Fitting a minibinder to a folate pathway pyrophosphokinase

The surface covered by this 63-residue binder lay mostly along two helices of 2-amino-4-hydroxy-6-hydroxymethyldihydropteridine pyrophosphokinase from Hyphomicrobiales. Alanines and valines made up its middle, with charged residues, mostly arginines, around the edge. All structures and binding effects described here came from computation, not measurement.

The target sequence: MSAVEIAFSLGSNLGDKAETLRRAVAVLEAAGIARDLVCSPFYATPPWGPVAQDSFVNACAVGVTALDAFAVLRRIKAAEVALGRVEGVRWGPRAIDIDILYRGEDAILSPDLTLPHRHMLERAFVLVPLAHLRPGKVIRGVTVSDAAARADASGVERLPG

The starting binder: MALTPAERAERRRELARRAFDELFDKYDADETGENREEIERLEAEEAAAILRELGYGDAIPFR

A model of the two together, with the target as the first chain:
């Protein structure tokens, strides 16, 4: 199977969040999920409300994969759990969320996977970092840059570095 | 012969990719989901072991 472009959304709200994202990018390559990954700047969403005090750090990464979409999904599931274990997180929520945003020109609608990602055009924490990497990519008829401009990016702040 | 840092990183990625390919081939089972939860648990355990052995649990430099 020939290699195609693949994009991911990465998010962490526990522990050393930036370190977790950096490790996740390295693991995506190590696990054979993708190669030649380029990662966006990191972004924070500030906490809001007493109940939801943890902020997220989010980023996107773009590279190429030779795996089909379901093989990618299977490996991502294992990587998310494994990343939590090597971070030393034994209790509580998952240390990392890894979502597939798109893979080549795949159009998939299934119980386990929807590509392009079902909610990406509604999520500033996806669109803002992705626009840094692929502003011209068209998703369901809309460019990423146009979708990012329309999204409510309140509280999405670029982190240094 | 000592490897450069870039050569060490590439060798680590090659070893990891091979180990992960072997891992997922080992559990290339029926997609009906009969043992899906148990297979996913075992895959994650072995994935974590591979990452630890190859040093992916170590701190990653910022940038």
């Amino acid at each position: 199977m020939s290699a195609v472009e693949i994009a991911f959304s990465l998010g962490s709200n526990l522990g050393d969040k930036a370190e977790t994202l950096r490790r996740a990018v390295a693991v995506l390559e190590a696990a054979g999920i993708a190669r030649d990954l380029v990662c966006s700047p990191f972004y924070a969403t500030p906490p809001w409300g007493p109940v939801a005090q943890d902020s997220f750090v989010n980023a996107c990464a773009v590279g190429v994969t030779a795996l089909d979409a379901f093989a990618v999904l299977r490996r991502i599931k294992a990587a998310e759990v494994a990343l939590g274990r090597v971070e030393g997180v034994r209790w509580g929520p998952r240390a990392i969320d890894i979502d597939i945003l798109y893979r080549g020109e795949d159009a998939i609608l299934s119980p386990d996977l929807t590509l392009p990602h079902r909610h990406m055009l509604e999520r500033a924490f996806v669109l803002v970092p992705l626009a840094h990497l692929r502003p011209g990519k068209v998703i369901r008829g809309v460019t990423v840059s146009d979708a990012a401009a329309r999204a409510d990016a309140s509280g999405v702040e670029r982190l240094p570095g | 012969m000592a490897l450069t840092p870039a050569e060490r990183a590439e060798r680590r990625r090659e070893l990891a990719r091979r180990a992960f390919d072997e891992l997922f081939d080992k559990y290339d089972a029926d997609e009906t989901g009969e043992n899906r939860e148990e297979i996913e648990r075992l895959e994650a355990e072995e994935a974590a072991a591979i990452l630890r052995e190859l040093g992916y649990g170590d701190a990653i430099p910022f940038r």

The binder met this surface with two helices and a C-terminal tail. At each step, a script made changes to the parent sequence, the best design up to that point.

The first step combined A16->E, A44->L and F62->K, and predicted affinity fell sharply. A16 in the binder's first helix had rested on target A30, A44 in the second on target V81, and F62 in the tail on target R22. The variant had no reliable placement. Larger side chains may have crowded the two alanine sites, though no single change could be blamed.

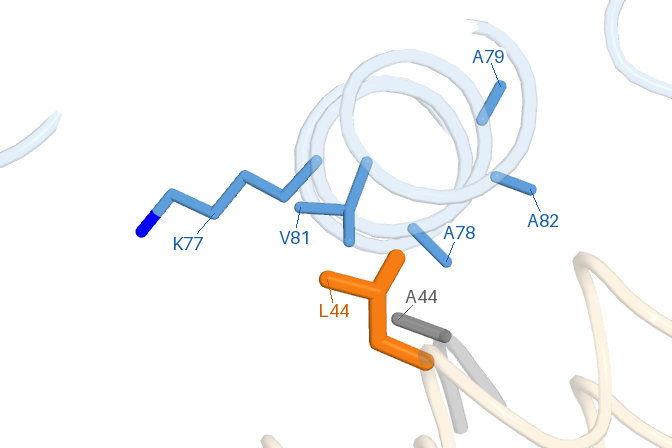
A44->L overlaid on the parent's pose near target A78, V81 and A82, with the old side chain gray, the new one orange and target residues blue. In every panel, a dashed line is a polar contact in that particular model; a bond that most other predictions lack is treated as absent in the text.

Making R36->L, A48->V and G57->A left the parent sequence much the better predicted binder. No convincing complex emerged. Leucine could not keep R36's salt bridge to target D112, valine added bulk against target A82 and R85, and alanine replaced a glycine whose backbone had hydrogen-bonded to target R23.

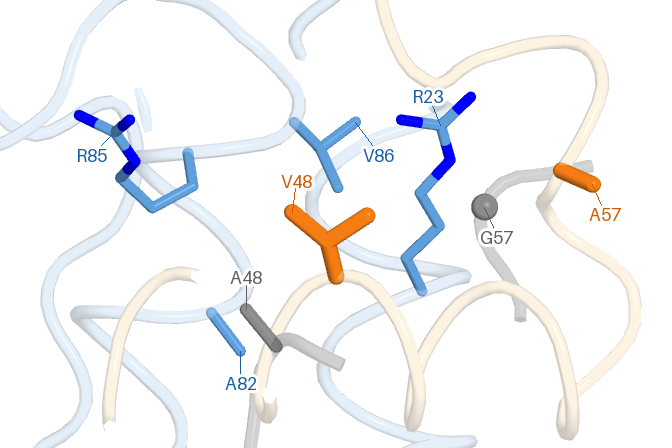
A48->V and G57->A near target R23, A82, R85 and V86.

With R17->K, Y27->F and P61->V, the binder was expected to bind less avidly. K17 kept the backbone hydrogen bond to target A30 and the contact with target G32, and F27 grazed target R74 as tyrosine had. V61 lost proline's light touch on target R22, and binder I60 lost its backbone hydrogen bond to that arginine, so a looser tail was a possible cause.

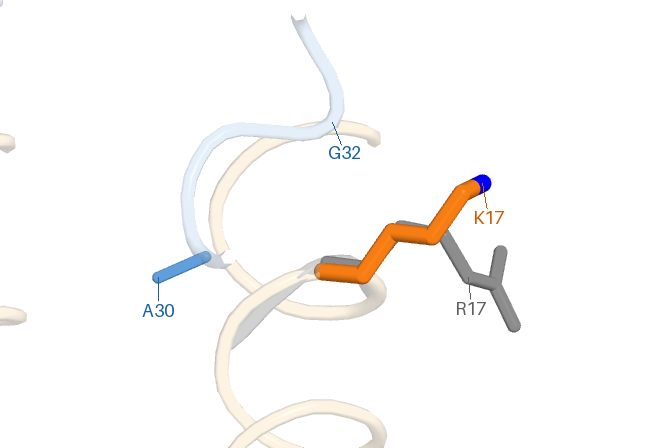
R17->K beside target A30 and G32.

The computed affinity conferred by F20->M, D28->S and G57->I exceeded the parent's, and all three were carried forward. In place of glycine's hydrogen bond to target R23, I57 laid a hydrophobic side chain on target A82 and V86. M20 kept phenylalanine's contact with target A31 but not A30, while S28, like the aspartate, only brushed target R74. The binder also shifted, giving up some contacts at F24 and L51 while its E31 and D58 formed salt bridges with target R74 and R23, respectively. The gain could have come from the new packing, the new charge pairs or both.

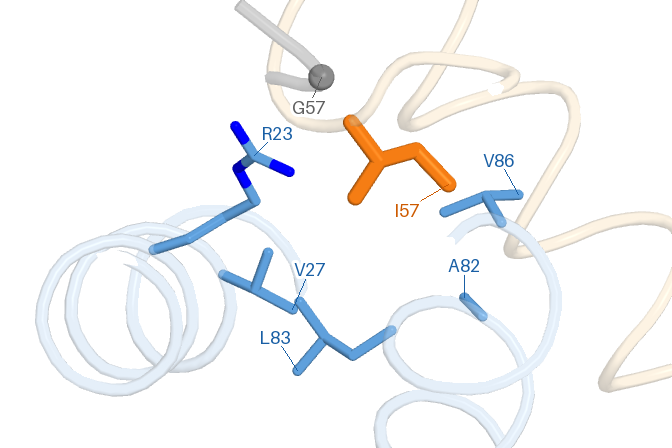
G57->I among target R23, V27, A82, L83 and V86.

Next came R13->M, A16->I and F24->M, which greatly lowered predicted affinity. The binding mode became uncertain. R13 had only skimmed the target, but A16 had sat against target A30, and F24 against target R74 and R75. A flat ring can cover the hydrocarbon stretches of arginines, something flexible methionine may have done less well.

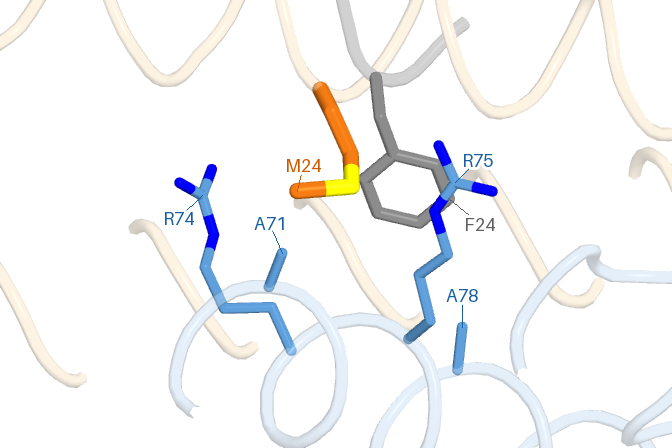
F24->M near target A71, R74, R75 and A78.

Against a variant carrying E43->I, Y56->W and I57->F, the parent was predicted to bind far better. The variant found no dependable fit. Isoleucine removed the charge that paired second-helix E43 with target R74, and larger aromatics in the tail may have overfilled the sites at target A30 and A82.

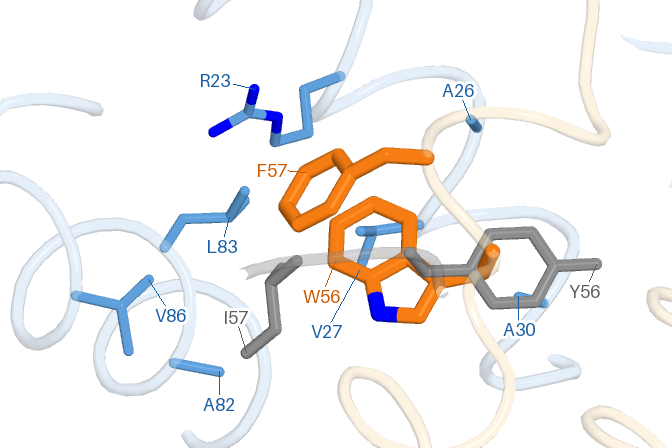
I57->F and Y56->W overlaid on the parent's pose near target V27, A30, A82 and V86.

With S28->Q, E40->Y and Y56->M, modelled binding was much weaker, and the complex was poorly defined. S28 had been peripheral. Tyrosine could not reproduce E40's salt bridge to target K77, however, and methionine removed the ring that had lain on target A30.

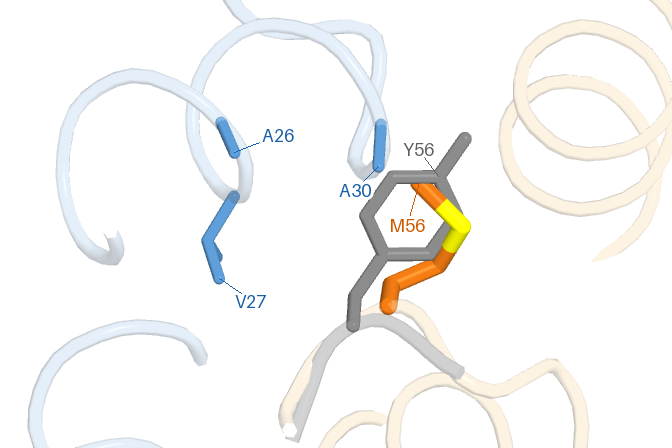
Y56->M near target A26, V27 and A30.

The predicted affinity after R13->Q, A16->P and A48->Y trailed the parent's by a wide margin. No trustworthy pose remained to inspect. Proline lacks the backbone NH that a helix uses for hydrogen bonding, so it may have distorted the stretch facing target A30. Tyrosine needed much more room than A48 had occupied against target A82.

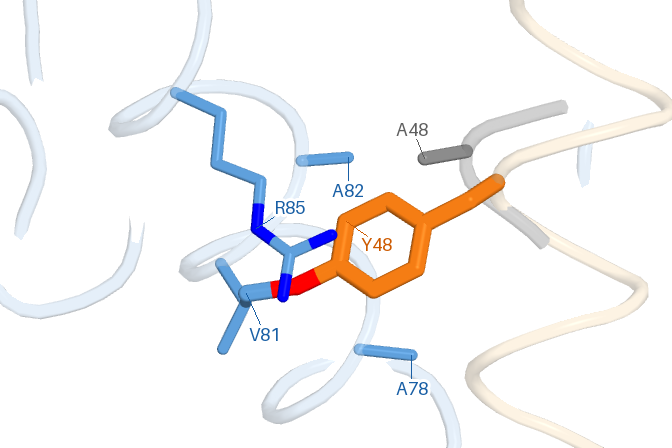
A48->Y near target A78, V81, A82 and R85.

Introducing A16->M, D58->P and P61->H brought a steep drop in computed affinity, with no clear docking arrangement. P61 had hardly met the target. The likelier costs were added bulk against target A30 and the removal of the tail aspartate that paired with target R23.

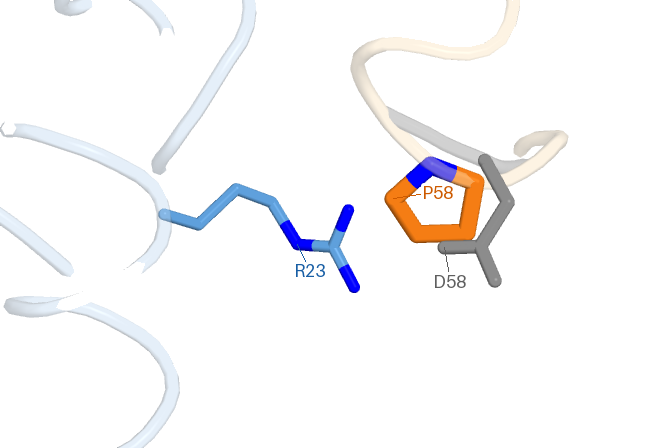
D58->P beside target R23.

Once F24->V, I57->Y and P61->K were in place, the parent was by far the stronger predicted binder. The variant could not be placed with confidence. Valine offered much less surface than F24 to target R74 and R75, and tyrosine brought a large, polar-tipped ring to the hydrophobic site at target A82 and V86.

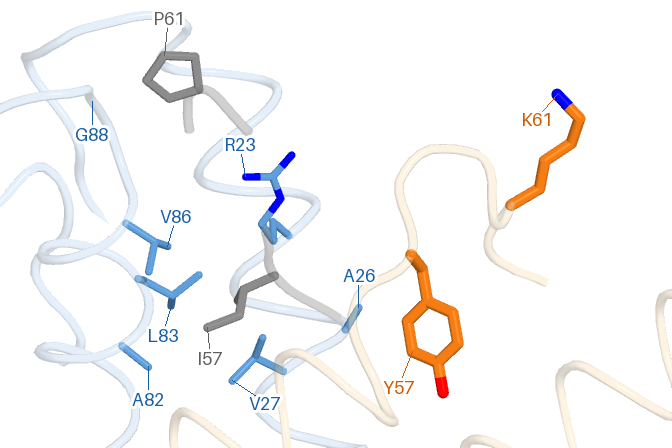
I57->Y and P61->K overlaid on the parent's pose, with target R23, A82, V86 and G88 among the residues drawn.

With R36->A, E40->R and A47->E, all in the second helix, the binder was expected to hold on far less tightly. Its position became unreliable. Removing R36 took one positive charge away from target K77, but R40 put another where glutamate had formed a salt bridge to that lysine. E47 also brought a charge close to nonpolar target A78.

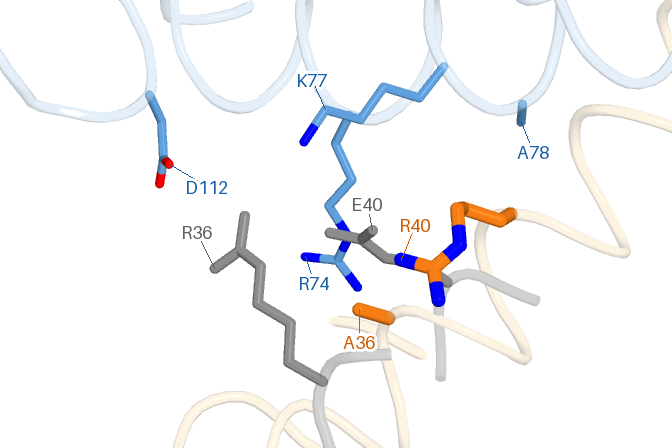
E40->R and R36->A overlaid on the parent's pose near target R74, K77, A78 and D112.

The modelled affinity from R13->K, Y27->L and Y56->F surpassed the parent's, making this the new parent sequence. K13 formed a salt bridge with target E29, which arginine had only grazed. F56 still lay on target A30, suggesting that the tyrosine hydroxyl was dispensable. L27 made no lasting contact, while binder E40 now packed and paired with target R74. The added salt bridges offered a plausible explanation.

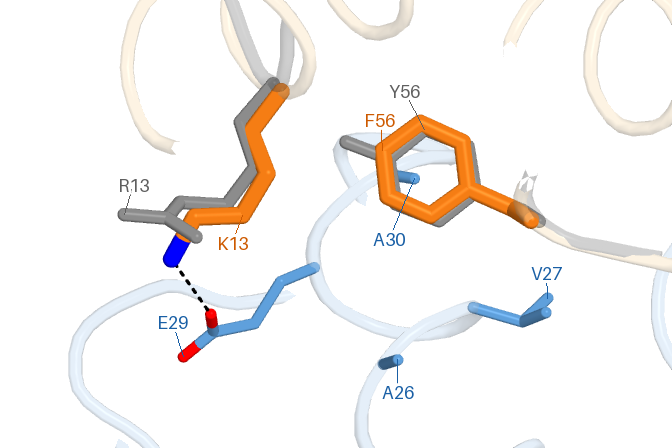
Y56->F and R13->K near target A26, V27, E29 and A30.

The changes R36->P, E45->Q and I60->D lowered predicted affinity. None of the new residues held a contact, although E45 and I60 had only brushed target R85. Losing R36 relieved its closeness to positive target R74 and K77, but sacrificed its salt bridge to target D112. Binder E40 also let go of target R74, and proline may have disturbed the helix.

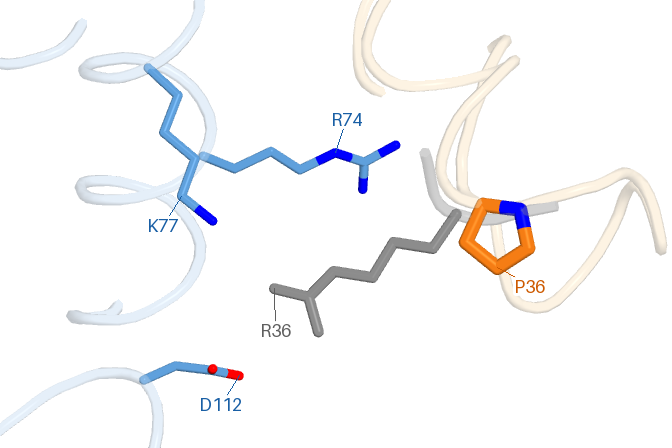
R36->P near target R74, K77 and D112.

With E31->L, R52->F and I60->D adopted, the variant roughly matched the parent in predicted binding, and the parent was retained. L31, in the loop between the helices, could not keep glutamate's salt bridge to target R74, and binder E40 lost that partner too. F52 and D60 made no stable contact. In possible compensation, binder F62 settled on target V81, and binder R36 was no longer close to target R74.

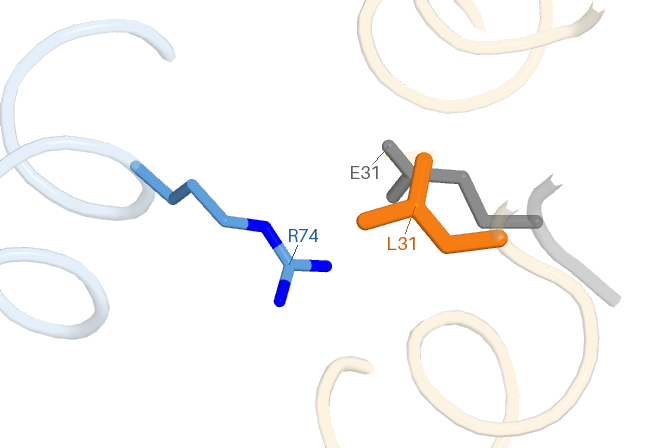
E31->L beside target R74.

With F24->Y, A48->R and I60->L, predicted binding weakened greatly, leaving no credible pose. Tyrosine added just a hydroxyl to the ring on target R74 and R75, and I60 had been marginal. Arginine was the more drastic change, putting a long, charged side chain against target A82 and near target R85.

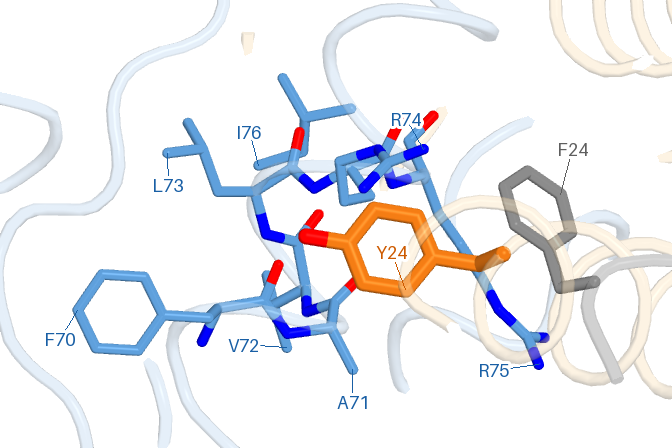
F24->Y overlaid on the parent's pose beside target F70 through I76.

The affinity computed for E43->K, L51->F and D58->M fell far short of the parent's. F51 packed against target V27, A30, A31 and A82, more extensively than leucine had. But K43 gave up the salt bridge to target R74, M58 gave up the one to target R23, and binder F24 and E31 lost their hold on target R74. Extra hydrophobic contact apparently did not make up for these losses.

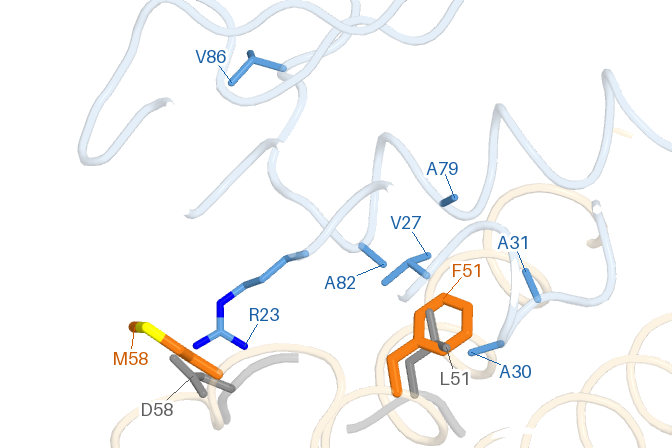
L51->F and D58->M near target R23, V27, A30, A31 and A82.

Together, I39->E, E40->D and E43->D cut predicted affinity heavily, and the complex became uncertain. E40 had paired with target R74 and K77, and E43 with target R74. Aspartate kept the charge, but it is one carbon shorter and less favorable in a helix, so reach or helix stability may have suffered. E39 added another acid nearby, where isoleucine had scarcely touched the target.

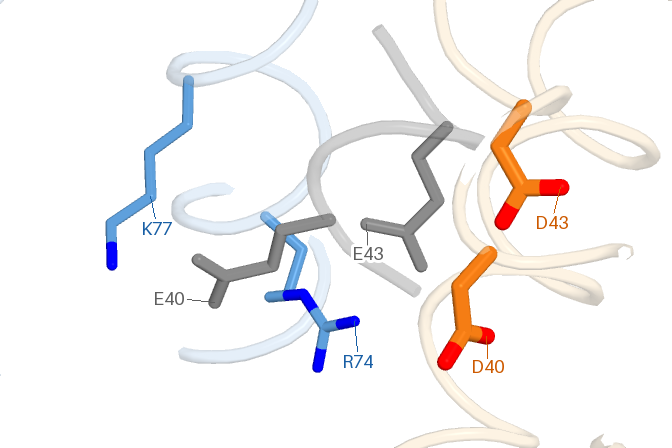
E40->D and E43->D overlaid on the parent's pose near target R74 and K77.

Making D21->N, F56->Y and I57->G left the parent well ahead in predicted binding. No firm pose was found. Both tail changes restored starting residues, with glycine removing the side chain on target A82 and V86. Asparagine resembled first-helix D21 in shape but lacked the charge for its salt bridge to target R75.

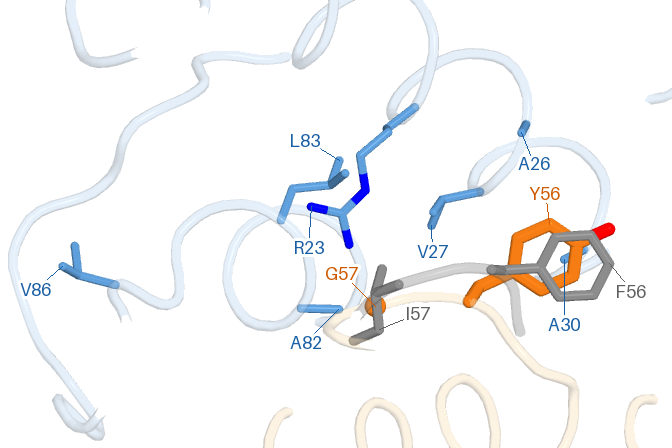
F56->Y and I57->G near target R23, V27, A30, A82 and V86.

With A9->F, K26->R and A29->K, the binder was predicted to bind more avidly, and the changes were kept. All three lay in the first helix and had been out of steady contact with the target. Afterwards only F9 reached it, lightly touching target A26, so the contacts did little to explain the gain.

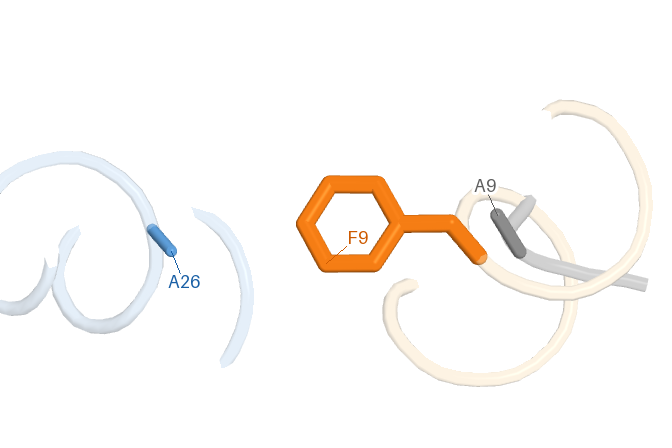
A9->F beside target A26.

That variant was the best overall, with a confidently modelled interface and far better predicted binding than the starting design. It carried A9->F, R13->K, F20->M, K26->R, Y27->L, D28->S, A29->K, Y56->F and G57->I.

The final binder: MALTPAERFERRKELARRAMDELFDRLSKDETGENREEIERLEAEEAAAILRELGFIDAIPFR

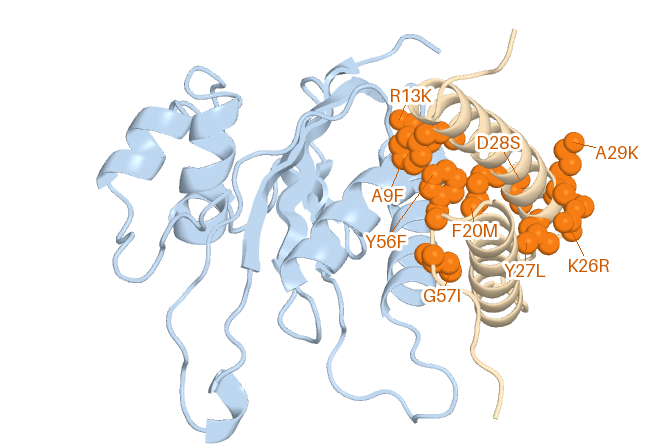
The final complex, with the target pale blue, the binder pale orange and side chains that differ from the start as orange spheres.

Because changes always came in groups, the lessons for single positions remained inferences. In the middle of the site, the predictions favored small binder residues: A16 on target A30, A44 on target A78 and V81, and A48 on target A82. Around them they favored hydrophobic side chains, with M20 on target A31, L51 on target V27, F56 on target A30, I57 on target A82, and F24 across target R74 and R75. Binder R17 added a backbone hydrogen bond to target A30.

At the edge, the predictions favored complementary charges. Binder D21 paired with target R75, D58 with target R23, and E40 and E43 with target R74, where E31 also paired but seemed more expendable. Binder K13 and R36 met the acidic target residues E29 and D112.

The predictions argued against enlarging binder alanines 16, 44 and 48, replacing F24, putting an aromatic ring at 57, or removing the acids at 21 and 58. They also disfavored shortening, neutralizing or reversing the glutamates at 40 and 43. Every variant that included one of those changes was predicted to bind far worse than its parent.